A tryptophan sits on a loop of the target, 4-hydroxy-4-methyl-2-oxoglutarate aldolase, near a stretch rich in lysine and arginine. The binder facing it is an antibody Fv. No design here has been made or assayed; structures and outcomes alike are computed.

Target: MAISTADLYDENRDVQVAEPVLKHFGRKTAFGGEVATVHLYEDNVLMRDKLATSGNGRVLVVDGGGSTWCALLGDRMAQRAIDHGWSGVIINGCVRDSKELAKLDVGVMALATSPRKSRKNGVGAVDVPVTMAGCLIEPGDFLYADEDGIIVSDHDLLS

Starting design: VH: EVQLQQSGPELVKPGASVKVSCKASGYTFTIYIMYWVKQSHGKSLEWIGYIFALLDQTSYNQKFKGKATLTVDKSSSTAFMHLNSLTSEDSAVYYCAREDPDYDYTMAYWGQGTSVTVSS VL: DIVLTQSPASLAVSLGQRATISCKASQSVEEWDDKFLNWYQQKPGQPPKLLIYAASNLASAIPARFSGSGSGTDFTLNIHPVQEEDAATYYCQQNLEGRYTFGGGTKLEIK

The predicted pose of the binder on its target:
């Protein structure tokens, strides 16, 4: 059954609704699951390492601080997400390889694109609360996305 | 115009401490990593550590843990390196260096260096 | 830690000829297609100056007579044609995973 954020909102009026600043880049435009989080700045190492762990259908929310200087994820990273069972990756930052991302069967949302590579120092934190698109998002929250946007809940809306 | 201005030479006695400063100008101080590098006379360069002011994070070369402490003062755009318990092995020129995103975040901007001499 | 071994430790090259400097890493400094190997020039009394980043890319204002190549564990800096102002010590550096080491340096003298 396809996810409908409008239907979920109508049944759960207390969810957070993200500001409409994130765009779809992956082939899946409807996806959701339990949230894992990463906070970083122009450095994709923590996201890279998290995506190499078992996703179990989760969505990774990456707060890149809103920097549009460089891309945090390209097609190889998105393939890693697929290979490890992630439902999607949502990035407060940029992506690259958008033509190839559009062919991959995974959710990818981001602010925009950039051809620049990121820093590789590993700065940031994993499994911490993050703020993205006006939402406070914590590890273990649930996120649902489709063509109409993103909603965040502190519990599973599809159980 | 990125500039890194380091404090002047230090002549210190064994067992003392020293604090080297690196005043940054020409850029947004907090969003770039600042590196510290040691060069003993006639020897190669050694990475000491870095500090990222935006996220209040440091990373140290294991060799310098306990020897060096990196801090910043965001209001003055100044990075500091504190060296404790000085010995003759700590006599060197110490550099601060800033990453440049245009060069894949390599150490592209360097201070002029600060000579630290530990007297015998 | 990744050890970088430069060779030769010093060399003397005639004006206009080629200088070739080798840097060998104790393990690969390449991750996917990213090469974490950089080259610096240092003249006496001066800080290091970035020449080459990501194995082969010239930094701004560096003359085209400098070139870098290599992959995995084996990297090379070439200077051709060598000019008088190229007399300096050259260092390779790796920056894989936010840990930094430098080669021992290669001193270039002009004959």
């Amino acid at each position: 059954m396809a996810i409908s954020t409008a239907d979920l909102y109508d049944e759960n009026r207390d969810v957070q609704v993200a500001e409409p600043v994130l765009k779809h880049f992956g082939r899946k435009t409807a996806f959701g699951g339990e949230v894992a989080t990463v906070h970083l700045y122009e450095d994709n190492v923590l996201m890279r390492d998290k995506l190499a762990t078992s996703g179990n259908g989760r969505v990774l929310v990456v707060d890149g601080g809103g920097s549009t200087w460089c891309a945090l994820l390209g097609d190889r990273m998105a393939q890693r997400a697929i290979d490890h069972g992630w439902s999607g990756v949502i990035i407060n930052g940029c992506v690259r390889d958008s033509k190839e991302l559009a062919k991959l069967d995974v959710g990818v949302m981001a602010l925009a694109t950039s051809p620049r590579k990121s820093r590789k120092n590993g700065v940031g934190a994993v499994d911490v609360p993050v703020t993205m698109a006006g939402c406070l998002i914590e590890p273990g929250d649930f996120l649902y996305a489709d063509e109409d946007g993103i909603i965040v809940s502190d519990h599973d809306l599809l159980s | 115009e990125v500039q890194l201005q380091q404090s002047g030479p230090e002549l210190v006695k064994p067992g003392a401490s020293v604090k080297v400063s690196c005043k940054a100008s020409g850029y947004t101080f907090t969003i770039y990593i600042m590196y510290w590098v040691k060069q003993s006379h006639g020897k190669s360069l050694e990475w000491i550590g870095y500090i990222f002011a935006l996220l209040d994070q440091t990373s140290y070369n294991q060799k310098f843990k306990g020897k060096a402490t990196l801090t910043v003062d965001k209001s003055s755009s100044t990075a500091f390196m504190h060296l404790n318990s000085l010995t003759s092995e700590d006599s060197a020129v110490y550099y601060c260096a800033r990453e440049d995103p245009d060069y894949d975040y390599t150490m592209a901007y360097w201070g002029q260096g600060t000579s630290v001499t530990v007297s015998s | 830690d990744i050890v970088l071994t430069q060779s030769p430790a010093s060399l003397a090259v005639s004006l206009g000829q080629r200088a070739t400097i080798s840097c060998k890493a104790s393990q690969s400094v390449e991750e996917w297609d990213d090469k974490f190997l950089n080259w610096y020039q240092q003249k006496p009394g001066q800080p290091p100056k970035l020449l080459i980043y990501a194995a082969s890319n010239l930094a701004s204002a560096i003359p085209a007579r400098f070139s870098g190549s290599g992959s995995g564990t084996d990297f090379t800096l070439n200077i051709h044609p060598v000019q008088e102002e190229d007399a300096a010590t050259y260092y390779c550096q790796q920056n894989l995973e936010g840990r930094y080491t430098f080669g021992g340096g290669t001193k270039l003298e002009i004959k």

Binder residues carry H: (heavy) or L: (light), and target residues have no prefix. Numbering runs sequentially along each chain. Each design modifies the current lead, the best so far, and its replacements carry forward only if it takes over.

## Design 1

H:Pro101 rests on Trp69, and L:Trp32 on Arg76, Met77 and Arg80. True or false: H:p.Pro101Arg with L:p.Trp32Asp binds less tightly than the starting design?

Prediction: True. H:Arg101 forms a salt bridge with Glu42 and touches Trp69, but approaches the positive Arg119, while L:Asp32 finds no stable partner. Repulsion or lost packing could be responsible.

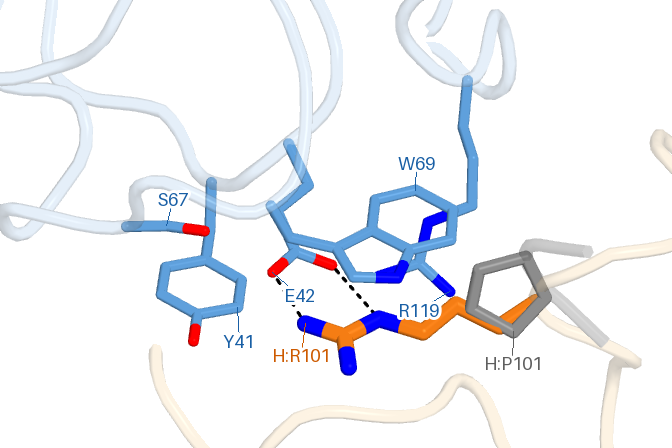
H:p.Pro101Arg near Glu42, Trp69 and Arg119, with the old side chain gray, the new orange and target residues blue. Only one of the repeated predictions is pictured each time, with dashes for its possible hydrogen bonds; only those that persist from model to model count as bonds in the text.

## Design 2

H:Glu99 pairs with Arg119; H:Tyr105 hydrogen-bonds to Glu42 and lies against Ser118 and Arg119. Do H:p.Glu99Trp and H:p.Tyr105Asp make the binder stick better?

Prediction: No, binding is far worse. No reliable pose emerges, though losing both a salt bridge and a ring beside Arg119 is a plausible cause.

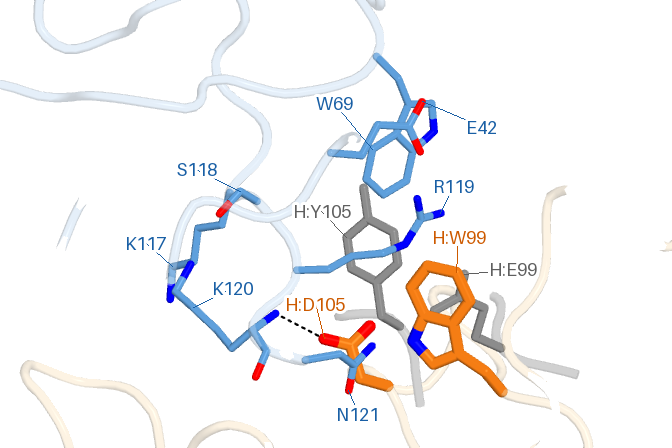
H:p.Glu99Trp and H:p.Tyr105Asp near Glu42, Ser118 and Arg119.

## Design 3

H:Tyr50 contacts Asn121 and Val123; H:Gln57 meets Val123 and hydrogen-bonds to the Gly124 backbone. Claim: H:p.Tyr50Leu with H:p.Gln57Tyr beats the current lead. Agree or disagree?

Prediction: Disagree; it binds worse. H:Leu50 only grazes Asn121, and H:Tyr57 keeps Val123 without the hydrogen bond, probably loosening the hold on this loop.

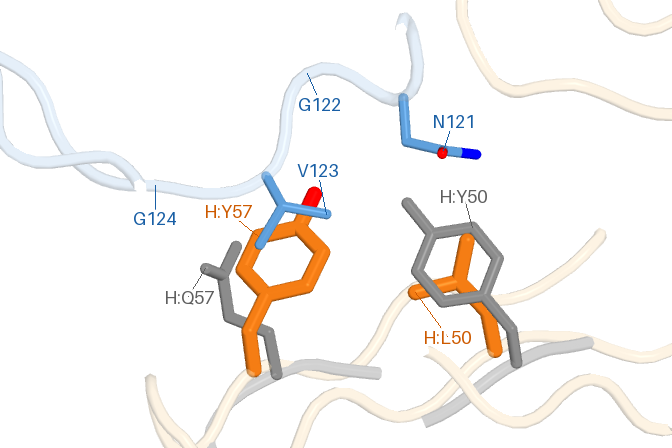
H:p.Tyr50Leu and H:p.Gln57Tyr beside Asn121, Val123 and Gly124.

## Design 4

H:Tyr50 leans on Asn121 and Val123, and H:Asp102 on Trp69. Is H:p.Tyr50Gln with H:p.Asp102Val affinity-enhancing, affinity-reducing or neutral?

Prediction: Affinity-reducing. H:Gln50 scarcely reaches Asn121, H:Val102 makes no lasting contact, and H:Tyr105 loses its bond to Glu42. Both replacements of H:Tyr50 suggest its ring is useful, though neither comes alone.

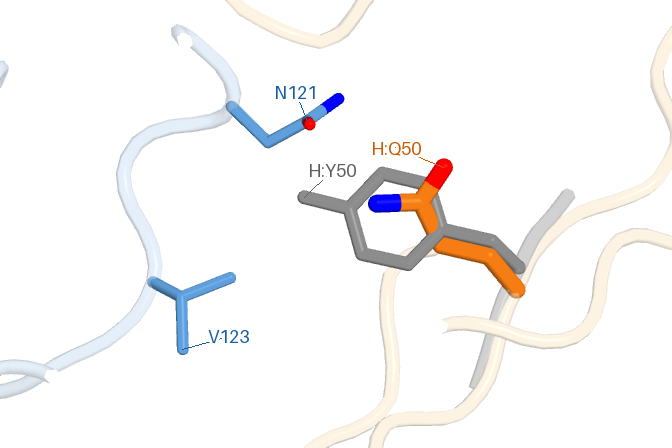
H:p.Tyr50Gln beside Asn121 and Val123.

## Design 5

H:Ile33 touches Arg119 and Asn121, while H:Asp102 touches Trp69. True or false: H:p.Ile33Tyr with H:p.Asp102Leu binds less tightly than the current lead?

Prediction: False; it binds more tightly and becomes the current lead. H:Tyr33 and H:Glu99 press against Arg119, which gains a hydrogen bond with the H:Ile31 backbone. H:Leu102 has no steady partner. Better enclosure of Arg119 may outweigh contacts lost at Val123 and Gly124.

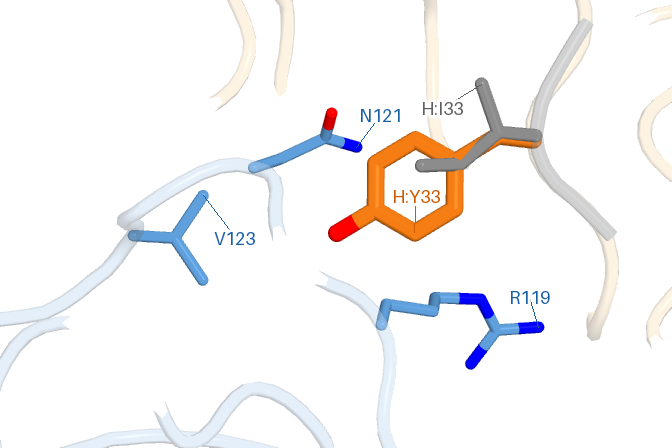
H:p.Ile33Tyr near Arg119, Asn121 and Val123, with the old binder overlaid on the new pose.

## Design 6

H:Tyr33 lies against Arg119, and H:Pro101 now lacks a stable contact. Would H:p.Tyr33Ile and H:p.Pro101Arg improve the grip?

Prediction: No, they weaken it. The pose shifts, and H:Ile33 meets Asn121 and Val123 instead of Arg119. H:Arg101 again pairs with Glu42 close to Arg119, where repulsion may offset the gain.

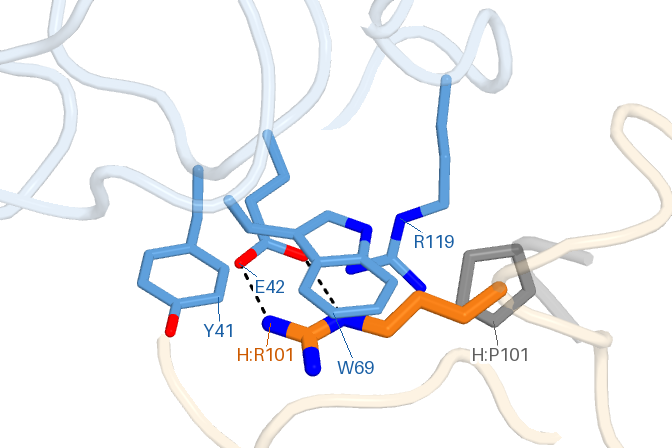
H:p.Pro101Arg near Glu42, Trp69 and Arg119, with the old binder overlaid on the new pose.

## Design 7

The H:Ile31 backbone hydrogen-bonds to Arg119. H:Tyr105 covers Trp69 and Lys117 through Arg119, bonding to the Lys117 backbone. Claim: H:p.Ile31Trp with H:p.Tyr105Asp gives a better binder. Agree or disagree?

Prediction: Disagree; it binds much worse, with no dependable pose. A small, charged aspartate probably cannot replace the ring's broad surface, and the added tryptophan may also interfere.

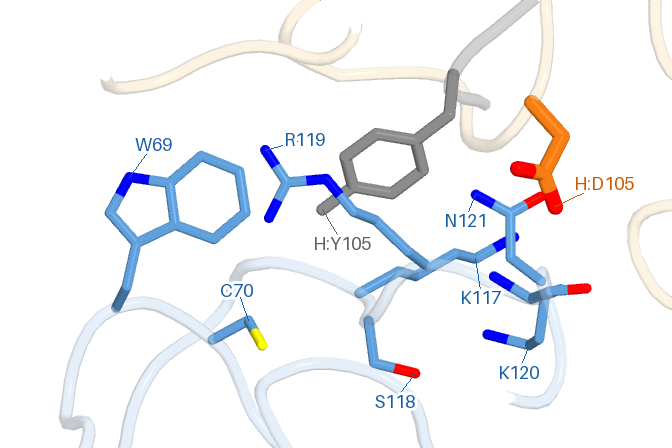
H:p.Tyr105Asp overlaid on the earlier pose, near Trp69, Lys117 and Arg119.

## Design 8

H:Phe52 meets Tyr41, and H:Tyr105 sits against Trp69 and the Arg119 loop. Does H:p.Phe52Tyr with H:p.Tyr105Lys enhance affinity, reduce it or leave it unchanged?

Prediction: It reduces affinity sharply, and the pose is uncertain. Designs with either charge replacing H:Tyr105 fare badly, suggesting a need for an aromatic ring.

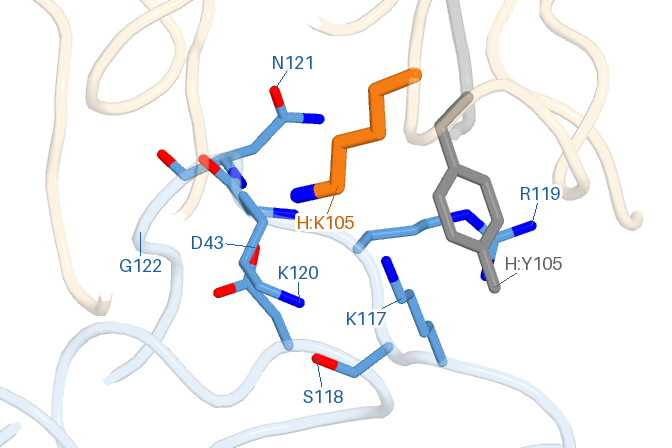
H:p.Tyr105Lys overlaid on the earlier pose, near Lys117, Ser118 and Arg119.

## Design 9

H:Phe52 touches Tyr41, and L:Trp32 rests on Met77 and Arg80. True or false: H:p.Phe52Arg with L:p.Trp32Asp loosens binding?

Prediction: True, by a wide margin. Both replacements trade aromatic surface for charge, but without a trustworthy pose the contacts cannot explain the result.

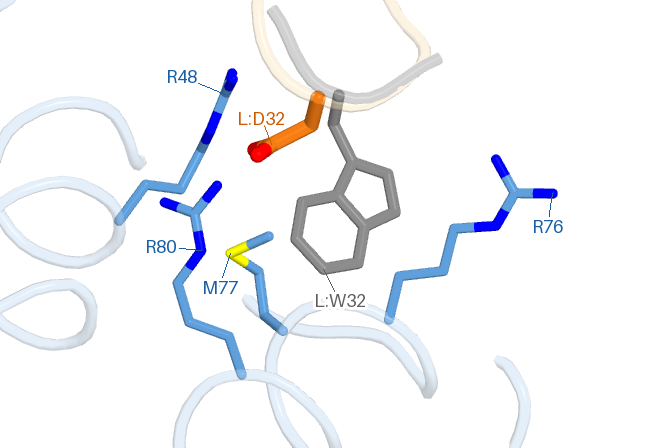
L:p.Trp32Asp overlaid on the earlier pose, near Arg76, Met77 and Arg80.

## Design 10

H:Asp104 forms a salt bridge with Lys117, while L:Glu97 lies near the similarly charged Asp49. Do H:p.Asp104Ser and L:p.Glu97Arg help the binder stick?

Prediction: No, binding is far weaker, although L:Arg97 pairs with Asp49 and L:Asp34 with Lys117. H:Ser104 has no stable contact, and H:Tyr105 stops packing against Trp69 and Lys117, losses that may outweigh the new bridges.

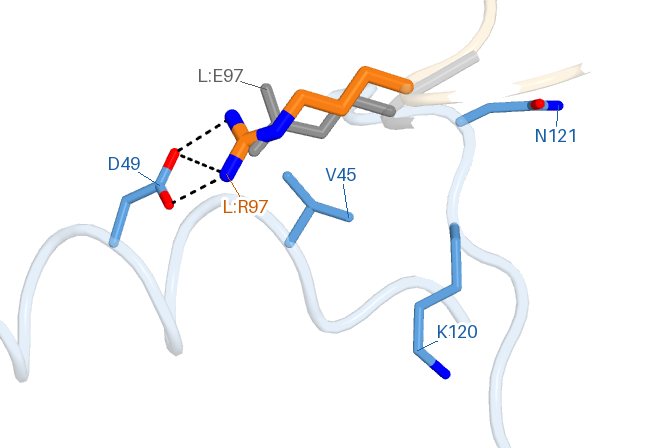
L:p.Glu97Arg near Asp49 and Lys120.

## Design 11

H:Tyr33 contacts Arg119, and H:Tyr105 spans Trp69 and Lys117 through Arg119. Claim: H:p.Tyr33Ile with H:p.Tyr105Trp outperforms the current lead. Agree or disagree?

Prediction: Agree; it binds better and takes over. H:Trp105 keeps the Lys117 backbone bond and covers Glu42, Trp69, Ser118 and Arg119. H:Ile33 touches Arg119 and Asn121, and H:Tyr50 bonds to the Asn121 backbone. The larger ring plausibly fills this space better, though its effect is not isolated.

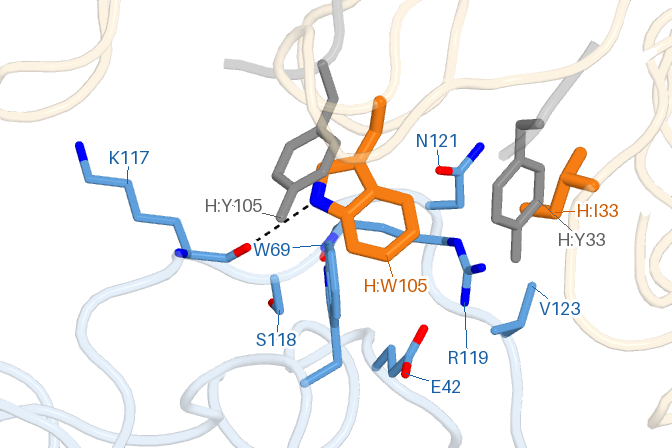
H:p.Tyr33Ile and H:p.Tyr105Trp near Trp69, Arg119 and Asn121.

## Design 12

H:Ile33 meets Arg119 and Asn121. L:Glu97 brushes Lys120, whose backbone hydrogen-bonds to that of L:Gly98. Are H:p.Ile33Val, L:p.Glu97Gly and L:p.Gly98Ala together affinity-enhancing, affinity-reducing or neutral?

Prediction: Strongly affinity-reducing. The shorter H:Val33 loses Asn121, L:Gly97 still only brushes Lys120, and L:Ala98 lacks the backbone bond. Glycine permits backbone shapes that alanine disfavors, so moving it may distort this loop.

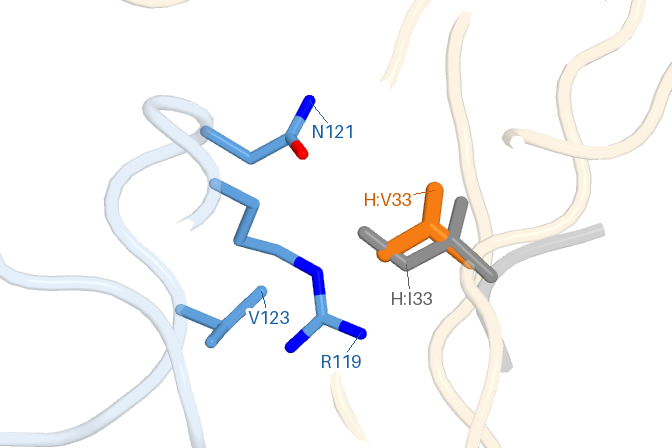
H:p.Ile33Val beside Arg119, Asn121 and Val123.

## Design 13

H:Leu55 touches Val123, H:Pro101 touches Trp69, and H:Thr106 has no steady partner. True or false: combining H:p.Leu55Phe, H:p.Pro101Arg and H:p.Thr106Ala weakens binding?

Prediction: False; binding tightens, making this the current lead. H:Phe55 spreads across His39, Leu40, Tyr41, Val123 and Gly124. H:Arg101 pairs with Glu42 and touches Trp69, H:Ala106 stays uninvolved, and H:Trp105 loses its Lys117 bond. Broader packing may help, as may a salt bridge apparently free of the earlier crowding with Arg119.

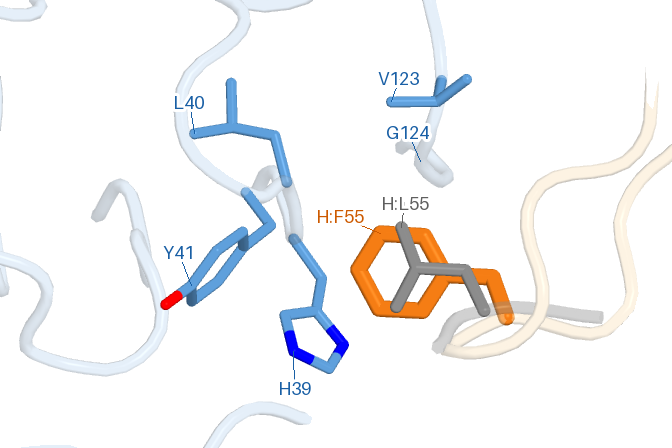
H:p.Leu55Phe near His39, Leu40, Tyr41 and Val123.

## Design 14

H:Phe55 bridges the Tyr41 and Val123 loops; H:Trp105 covers Trp69, Cys70 and Lys117 through Arg119. Do H:p.Phe55Leu and H:p.Trp105Tyr make the binder hold on better?

Prediction: No, binding worsens. H:Leu55 loses Tyr41 and Gly124. H:Tyr105 leaves Trp69, bonding to Asp43 and lying along Arg119 through Asn121, while H:Ile31 and H:Ile33 lose Arg119. New hydrogen bonds seemingly fail to compensate for the smaller side chains.

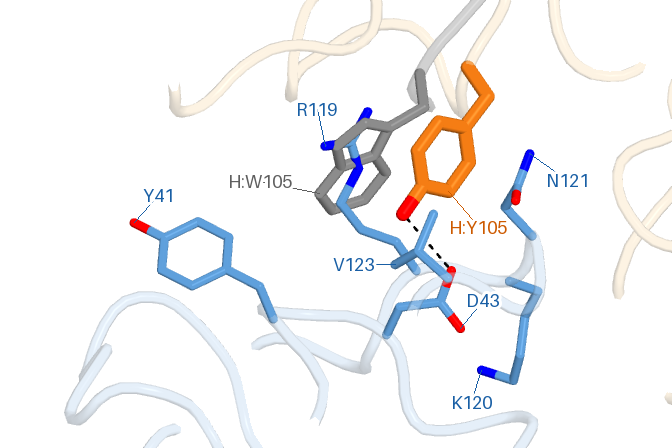
H:p.Trp105Tyr near Asp43, Arg119 and Asn121, with the old binder overlaid on the new pose.

## Design 15

H:Ile31 touches Tyr41 and bonds through its backbone to Arg119; L:Trp32 rests on Arg76. Claim: H:p.Ile31Leu with L:p.Trp32Asp improves on the current lead. Agree or disagree?

Prediction: Disagree; binding is about equal, so the current lead stays. H:Leu31 keeps Tyr41 without the Arg119 bond, and L:Asp32 forms a salt bridge with Arg76, perhaps balancing the losses.

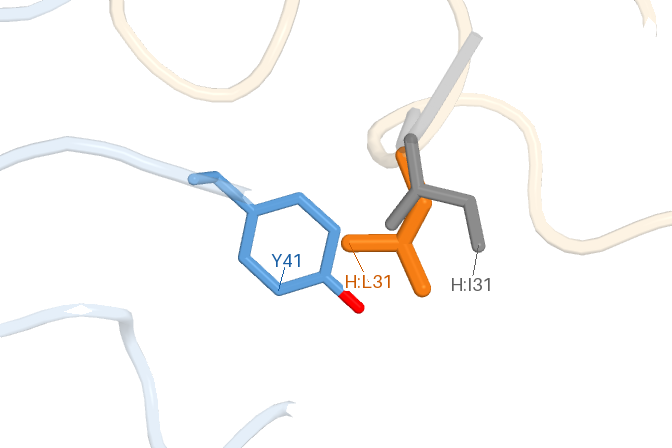
H:p.Ile31Leu beside Tyr41.

## Which design is best overall?

Design 13 is predicted to bind far better than the start. It carries H:p.Leu55Phe, H:p.Pro101Arg, H:p.Asp102Leu, H:p.Tyr105Trp and H:p.Thr106Ala.

Final design: VH: EVQLQQSGPELVKPGASVKVSCKASGYTFTIYIMYWVKQSHGKSLEWIGYIFALFDQTSYNQKFKGKATLTVDKSSSTAFMHLNSLTSEDSAVYYCAREDRLYDWAMAYWGQGTSVTVSS VL: DIVLTQSPASLAVSLGQRATISCKASQSVEEWDDKFLNWYQQKPGQPPKLLIYAASNLASAIPARFSGSGSGTDFTLNIHPVQEEDAATYYCQQNLEGRYTFGGGTKLEIK

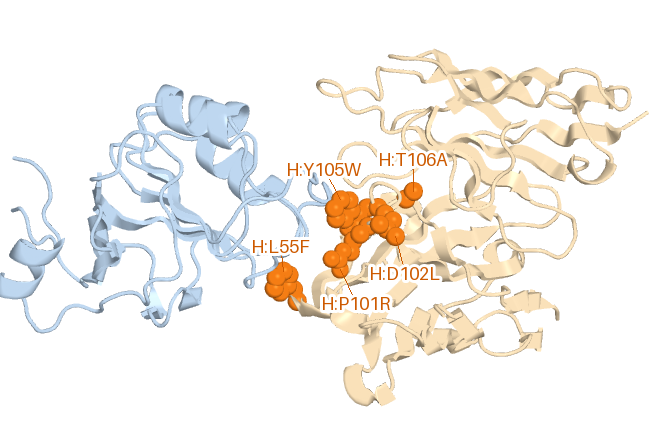
The final complex, with the target pale blue, the binder pale orange and side chains differing from the start as orange spheres.

## What does this target want from a binder?

The predictions favor enclosing Arg119 with an acid (H:Glu99), a hydrophobic side chain (H:Ile33) and a large aromatic (H:Trp105) that also reaches Trp69. They favor rings at H:Tyr50, H:Phe52 and H:Phe55 against Asn121, Tyr41 and Val123, with the polar H:Gln57 bonding to Gly124. The acidic L:Glu31 and L:Asp34 complement Arg48 and Lys117.

Other choices depend on context. H:Arg101 reaches Glu42 but accompanies weaker predicted binding when it crowds Arg119, and L:Asp32 is tolerated only in the design where it pairs with Arg76.

Because replacements always come in groups, individual effects remain inferences. The predictions argue against removing the H:Tyr50 ring, moving the glycine at L:Gly98, combining H:Ser104 with L:Arg97 and, most consistently, putting a charged side chain where H:Trp105 sits.